The target was a SPOR domain-containing protein, possibly a single domain of it. Its binding site lay across a face of beta strands and the adjoining loops.

Target sequence: MAETLSNHRLTVSLLGSGYAAVHLVDVTDESGTYTDVQQTGIGRYATREEAVVEARMWSKSDDIPFEDPQEQGML

The starting design was a helical minibinder of 71 residues: SSEELRRFVEEARRRFSPEAAERLRERFRELARFGSPGAARFGLALLERFSADDAEALLEIAIRERRRRAQ

Modelled complex:
């Protein structure tokens, strides 16, 4: 079962337990392409800014672009 | 599909309260409207990995991303 991952990006979102960094990917398989959550950061924060700190550190560490959740950051 | 929705709802009811499972069912049904391949696999993985509140929020993220892609 071969899957191709593409369009890796980090965002910040409010989860039920607080703000968190979220690693999104696009998954392509024999059925098509769809967005999946690859992983979330461990932290759950009271403020967006705190989660952004984790997301930016993760972005630098793993060379994954960080997309501002309030801007589409699309291309 | 009806089978994918049934599998998701059965698992949500097994893991969570009736109220939480109903909210998750509504989000999953909305996601599945995009004719999304892999929706069941994605949804079941969320139920296994996250709390009901976090899983619901993650489903909403996926819905928003698929809505954006459809535009």
């Amino acid at each position: 079962m071969a899957e191709t991952l593409s369009n890796h990006r980090l965002t910040v979102s409010l989860l039920g337990s607080g703000y968190a960094a979220v690693h999104l990917v696009d998954v392509t398989d024999e059925s098509g392409t769809y967005t999946d959550v690859q992983q979330t950061g461990i932290g759950r924060y009271a403020t967006r800014e705190e989660a952004v700190v984790e997301a930016r550190m993760w972005s630098k560490s793993d060379d994954i672009p960080f997309e501002d959740p309030q801007e589409q950051g699309m291309l | 599909s009806s089978e994918e929705l049934r599998r998701f709802v059965e698992e949500a009811r097994r893991r969570f309260s009736p109220e939480a499972a109903e909210r998750l069912r509504e989000r999953f049904r909305e996601l599945a409207r995009f004719g999304s391949p892999g929706a069941a696999r994605f949804g079941l993985a969320l139920l296994e990995r996250f709390s009901a509140d976090d899983a619901e929020a993650l489903l909403e993220i996926a819905i928003r991303e698929r809505r954006r892609r459809a535009q």

The binder's third and fourth helices covered a hydrophobic patch formed by target Leu15, Val22, Leu24 and Val37, and reached the polar and charged residues around it. Every structure and binding effect described here was predicted by computation, not measured. Each variant was built on, and compared with, the best design so far, called the incumbent.

The first variant combined R41E and D53K. Binder Arg41 had formed a salt bridge with target Glu3 and a hydrogen bond to Tyr34, while binder Asp53 rested on target Gly16. Binding dropped sharply, per the model. No reliable bound arrangement emerged, perhaps because the new glutamate faced the negative charge of target Glu3.

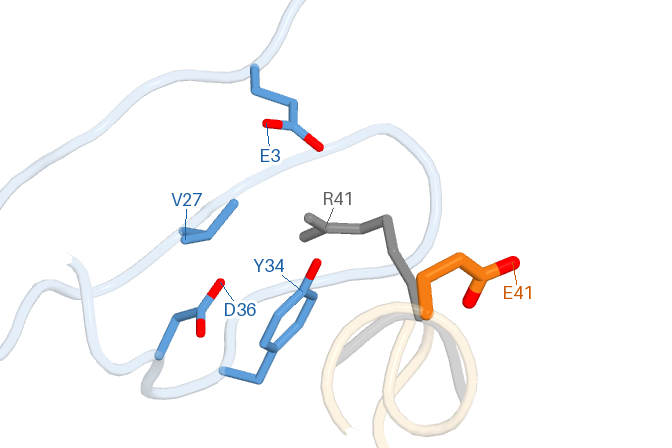
R41E is overlaid on the earlier pose, with the old side chain gray, the new one orange, and target Glu3, Val27, Tyr34 and Asp36 blue. Each close-up shows one of several predicted models, with close polar atoms joined by dashes; the text follows the consensus of the predictions, so the two can differ.

G38K and R49S replaced a glycine that grazed target Tyr34 and an arginine that hydrogen-bonded to the backbone of target Gln38. This variant was expected to bind far less avidly than the incumbent. Its placement was uncertain; crowding by lysine and the short reach of serine were both plausible causes.

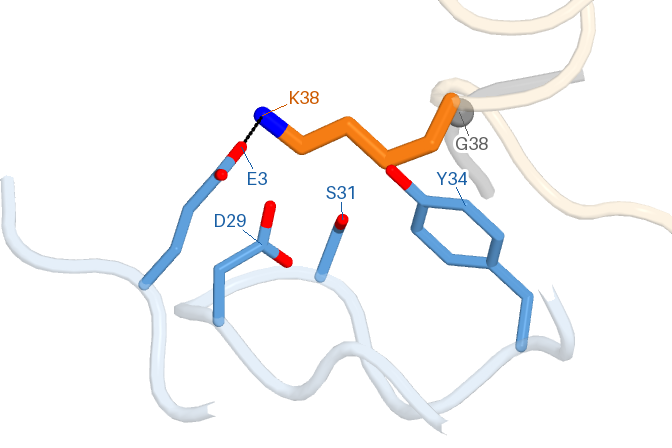
G38K is shown with target Glu3, Asp29, Ser31 and Tyr34.

Next came F50W and A57S, at positions that had leaned on target Thr40 and Leu15, respectively. Relative to the incumbent, predicted affinity was greatly lowered. No dependable complex was obtained. Tryptophan may have been too bulky, or serine too polar beside a leucine.

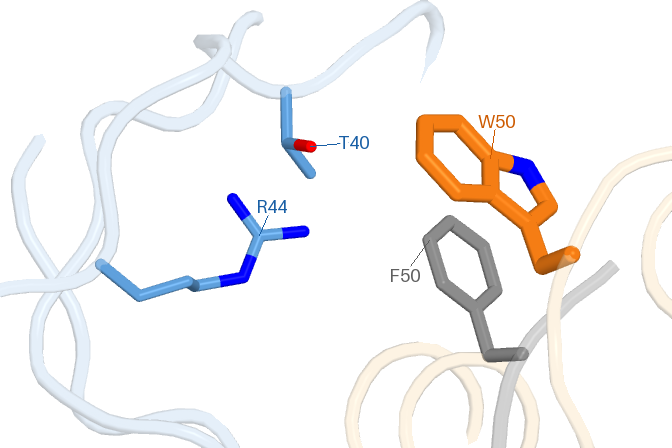
F50W is shown with target Thr40 and Arg44.

D54N was paired with R68Q. Binder Asp54 had touched target Leu15, hydrogen-bonded to the Gly16–Ser17 loop and formed a salt bridge with Arg44; binder Arg68 only brushed target Gln72. The variant was predicted to bind much worse. It could not be placed with confidence. Asparagine keeps aspartate's shape without its charge, which may have undone the polar network.

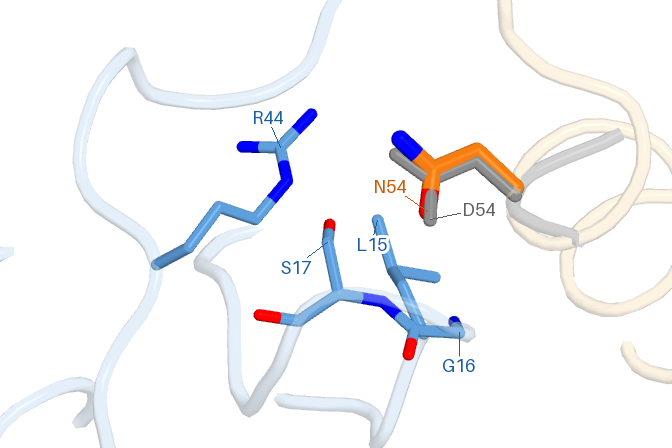
D54N is overlaid on the earlier pose beside target Leu15, Gly16, Ser17 and Arg44.

P37N and E65F were tried together. Binder Pro37 had lain against target Ser31 and Tyr34, while binder Glu65 paired with target Arg9 and touched Leu24 and Thr35. Modelled binding fell steeply. No clear pose remained, possibly because phenylalanine could not replace the salt bridge, or because proline had helped shape the third helix.

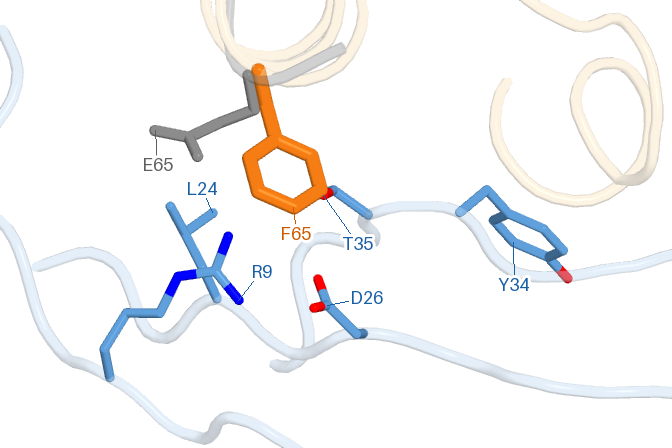
E65F is overlaid on the earlier pose near target Arg9, Leu24 and Thr35.

P37Y and R66V changed the same proline and an arginine that also contacted target Tyr34. This variant was expected to bind far less avidly than the incumbent. Its position was unresolved, though either edit could have disturbed the fit around that tyrosine.

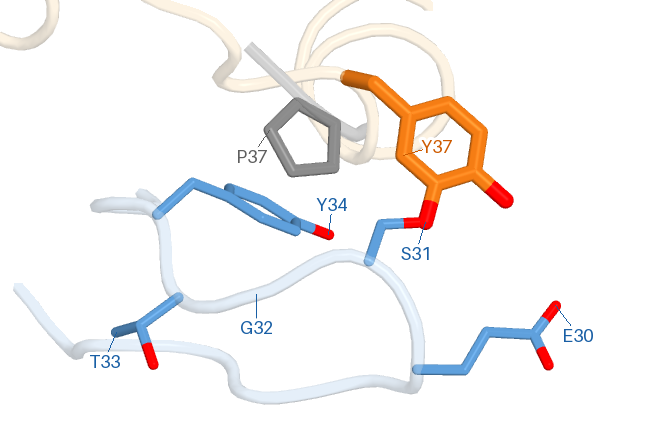
P37Y is shown with target residues Glu30 through Tyr34.

G43A and F50Y altered a glycine with no lasting target contact and the phenylalanine resting on target Thr40. Predicted affinity was raised, and this variant became the incumbent. Binder Tyr50 kept the packing and added hydrogen bonds to the side chain and backbone of target Thr40, while binder Arg66 gained a salt bridge to target Asp36. The new bonds may have helped, but so may alanine, which generally stabilizes a helix better than glycine.

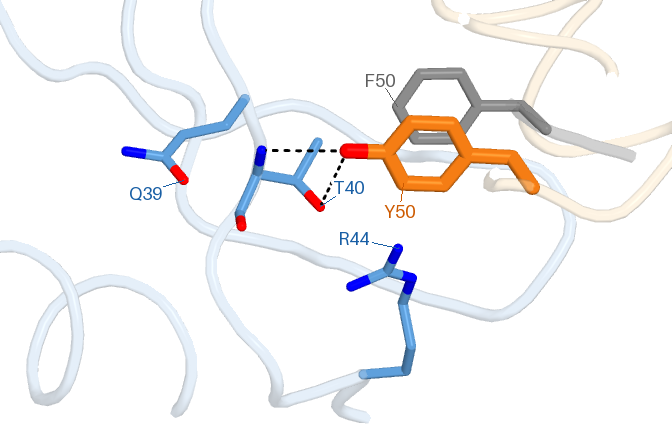
F50Y is shown with target Gln39, Thr40 and Arg44.

F42S came with R66E. Binder Phe42 had covered target Asp36 and Val37, and binder Arg66 had touched target Tyr34 while pairing with Asp36. The variant was predicted to bind much better, and both edits were carried forward. Binder Ser42 hydrogen-bonded to target Asp36; binder Glu66 stayed against target Tyr34 and hydrogen-bonded to the backbone and side chain of Thr35. A hydroxyl probably suited the aspartate better than a nonpolar ring, although neither edit was tested alone. The predicted gain came even though binder Arg41 lost its salt bridge to target Glu3.

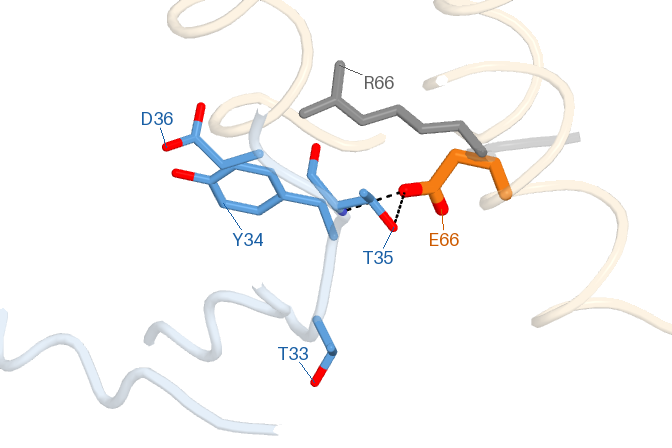
R66E is shown with target Thr33, Tyr34, Thr35 and Asp36.

E60R and E65S replaced one glutamate without a stable target partner and another paired with target Arg9. Binding dropped heavily, per the model. The binder adopted a different pose, with its Ser65 meeting target Tyr45, Ala46 and Glu50 and its Arg60 unengaged. The shift suggested that the original charges had helped position the helix.

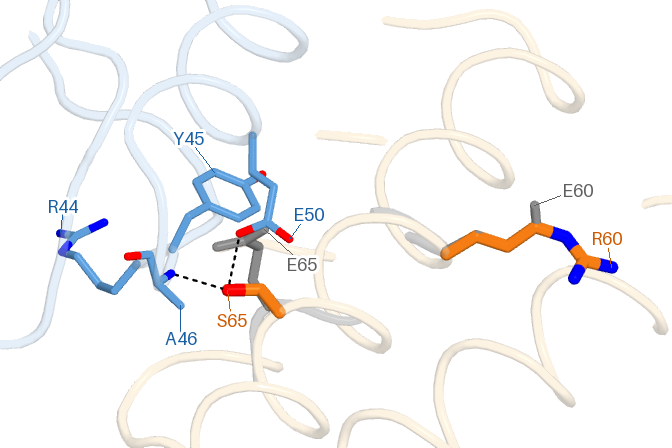
E65S and E60R are shown with target Arg44, Tyr45, Ala46 and Glu50, the old binder overlaid on the new pose.

Y50F and A62Q followed. Binder Tyr50 by then only rested on target Thr40, and binder Ala62 had no persistent contact. This variant was predicted to bind more avidly than the incumbent, and replaced it. Binder Phe50 retained the packing, while binder Gln62 hydrogen-bonded to the backbone of target Thr35. Binder Arg49 also gained a bond to the backbone of target Val37, though binder Glu66 lost its bond to the target's Thr35 side chain. Glutamine's reach plausibly helped, and the tyrosine hydroxyl appeared dispensable here.

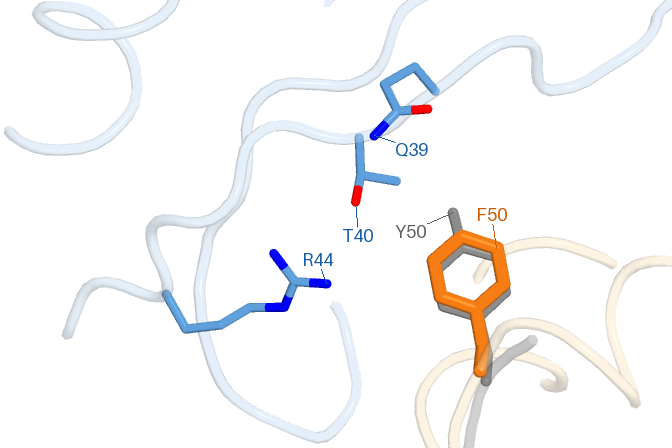
Y50F is shown with target Gln39, Thr40 and Arg44.

R64H and R68A changed arginines in the fourth helix that had no consistent contact with the target. Computed affinity was greatly lowered. No trustworthy pose was found, and the contacts did not explain the loss.

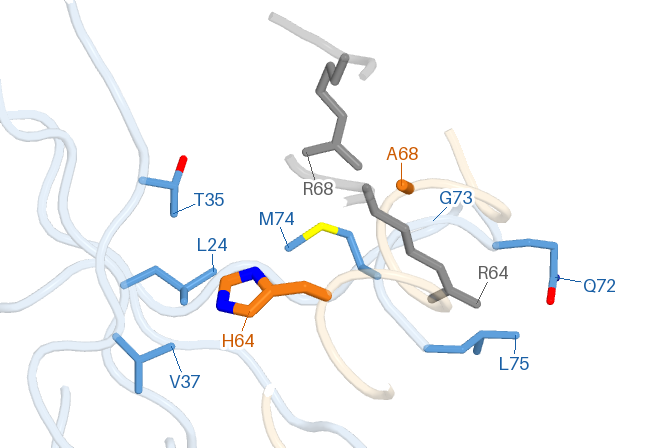
R64H and R68A are overlaid on the earlier pose with target Leu24, Thr35, Val37 and Gln72 through Leu75.

L58F was combined with R69H. Binder Leu58 had nestled among target Leu15, Val22, Val37 and Thr40. Binder Arg69, although near the like charge of target Arg9, had paired with Asp26, touched Thr33 and Tyr34, and hydrogen-bonded to Thr35. The variant was predicted to bind much worse. Binder Phe58 kept the same neighbors, but His69 scarcely reached the target, and binder Leu46, Arg49 and Phe50 lost contacts. The larger ring may have wedged the surfaces apart, while histidine was probably too short.

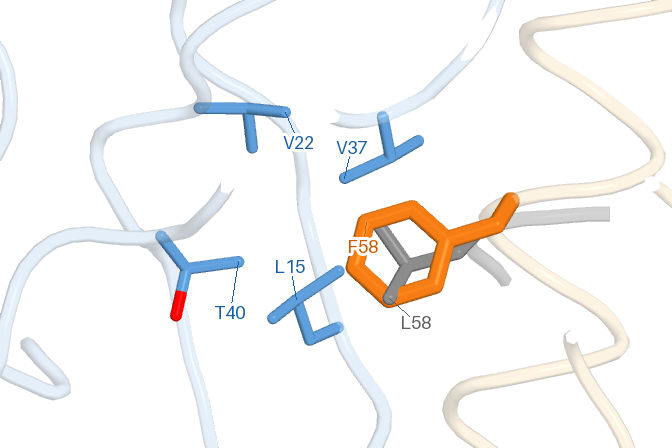
L58F is shown with target Leu15, Val22, Val37 and Thr40.

L58A and E65I changed that same central leucine and the glutamate paired with target Arg9. Modelled binding fell sharply. Binder Ala58 touched only target Val37, and binder Ile65 lay against target Thr35 and Met74 without a salt bridge. New contacts elsewhere apparently could not offset the thinner packing and missing charge.

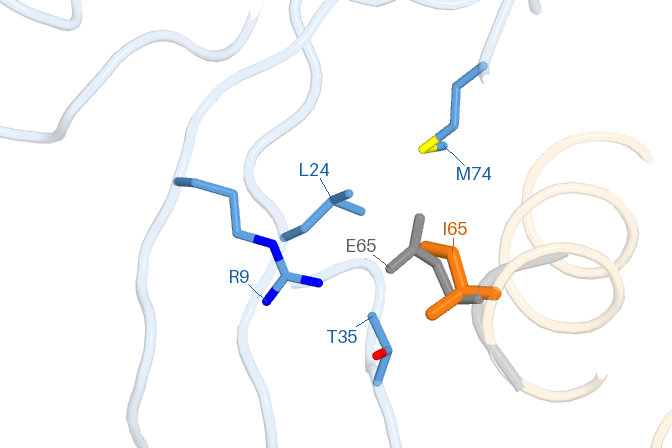
E65I is shown with target Arg9, Leu24, Thr35 and Met74.

R64A and R69L replaced an unengaged arginine and the one paired with target Asp26. This variant was expected to bind far less avidly than the incumbent. Neither new side chain held a target contact. Losing the polar interactions of binder Arg69 was a likely cause, although Arg64 had also been replaced in an earlier unfavorable pair.

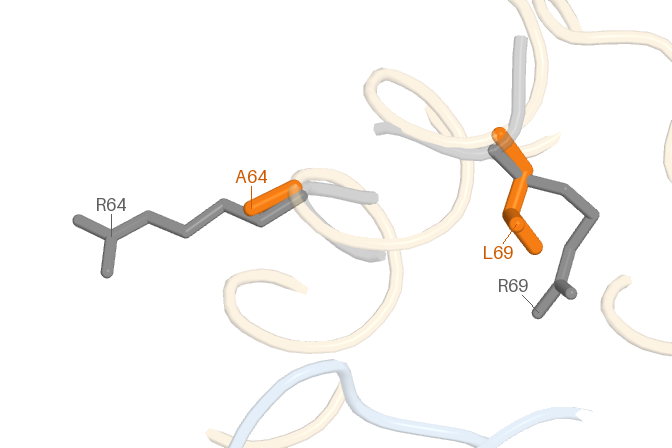
R69L and R64A are shown with the old binder overlaid on the new pose and no target residue close enough to draw.

S42F and E65R altered the serine bonded to target Asp36 and the glutamate paired with target Arg9. Predicted affinity was greatly lowered. The complex had no well-defined arrangement. Plausibly, the new arginine repelled target Arg9, while phenylalanine deprived Asp36 of a polar partner.

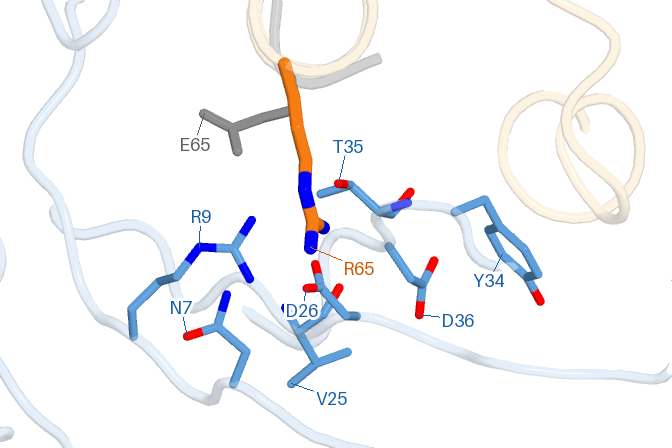
E65R is overlaid on the earlier pose near target Arg9, Asp26, Thr35 and Asp36.

E65Y and R69S replaced the salt-bridge partners of target Arg9 and Asp26. The variant was predicted to bind much worse. It found no convincing placement, perhaps because neutral hydroxyls could not substitute for the complementary charges.

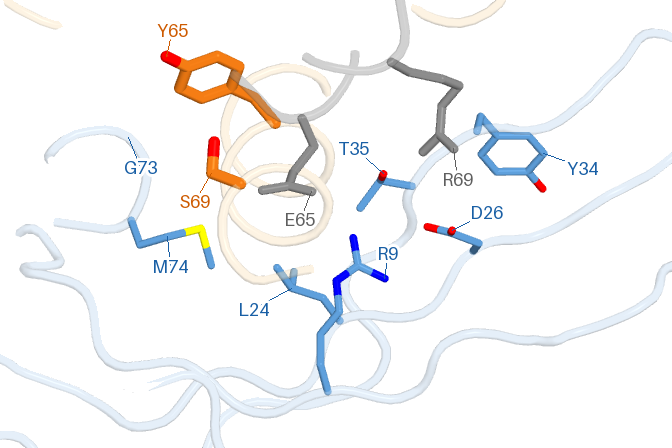
R69S and E65Y are overlaid on the earlier pose near target Arg9, Leu24, Asp26 and Thr35.

The best design overall came from the Y50F and A62Q variant. It differed from the start by F42S, G43A, A62Q and R66E, and was predicted to bind far better, with a confidently modelled interface.

Final sequence: SSEELRRFVEEARRRFSPEAAERLRERFRELARFGSPGAARSALALLERFSADDAEALLEIQIREERRRAQ

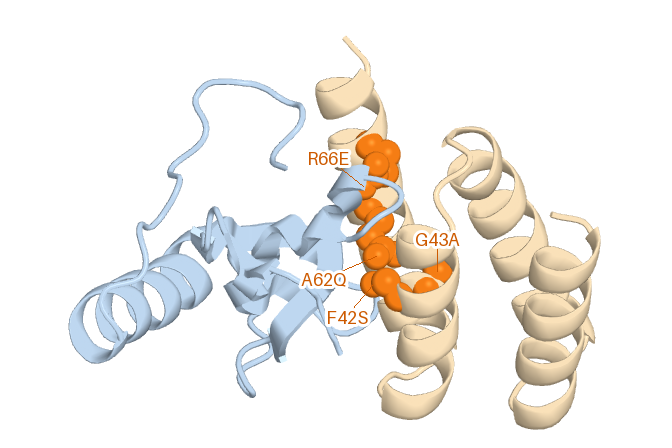
The final complex shows the target in pale blue, the binder in pale orange and the side chains changed from the start as orange spheres.

Taken together, the predictions favored a snug hydrophobic center, with binder Leu58 against target Leu15, Val22 and Val37, flanked by binder Leu46, Phe50, Ala57 and Ile61. Around it they favored complementary charges: binder Asp54 at target Arg44 and the Gly16–Ser17 loop, binder Glu65 at target Arg9, and binder Arg69 at target Asp26. Binder Arg41 ended up paired with target Asp29.

Along the target strand from Tyr34 to Gln38, the predictions favored hydrogen-bonding side chains: a small serine at binder position 42 for target Asp36, and the longer binder Arg49, Gln62 and Glu66 to reach the backbone. Alanine at binder position 43 accompanied a predicted gain without steadily touching the target.

The predictions disfavored variants that resized binder Leu58, removed or reversed the charges at binder positions 41, 54, 65 and 69, or replaced binder Arg64 and Arg68. Because edits always came in pairs, each preference for a single position remained an inference.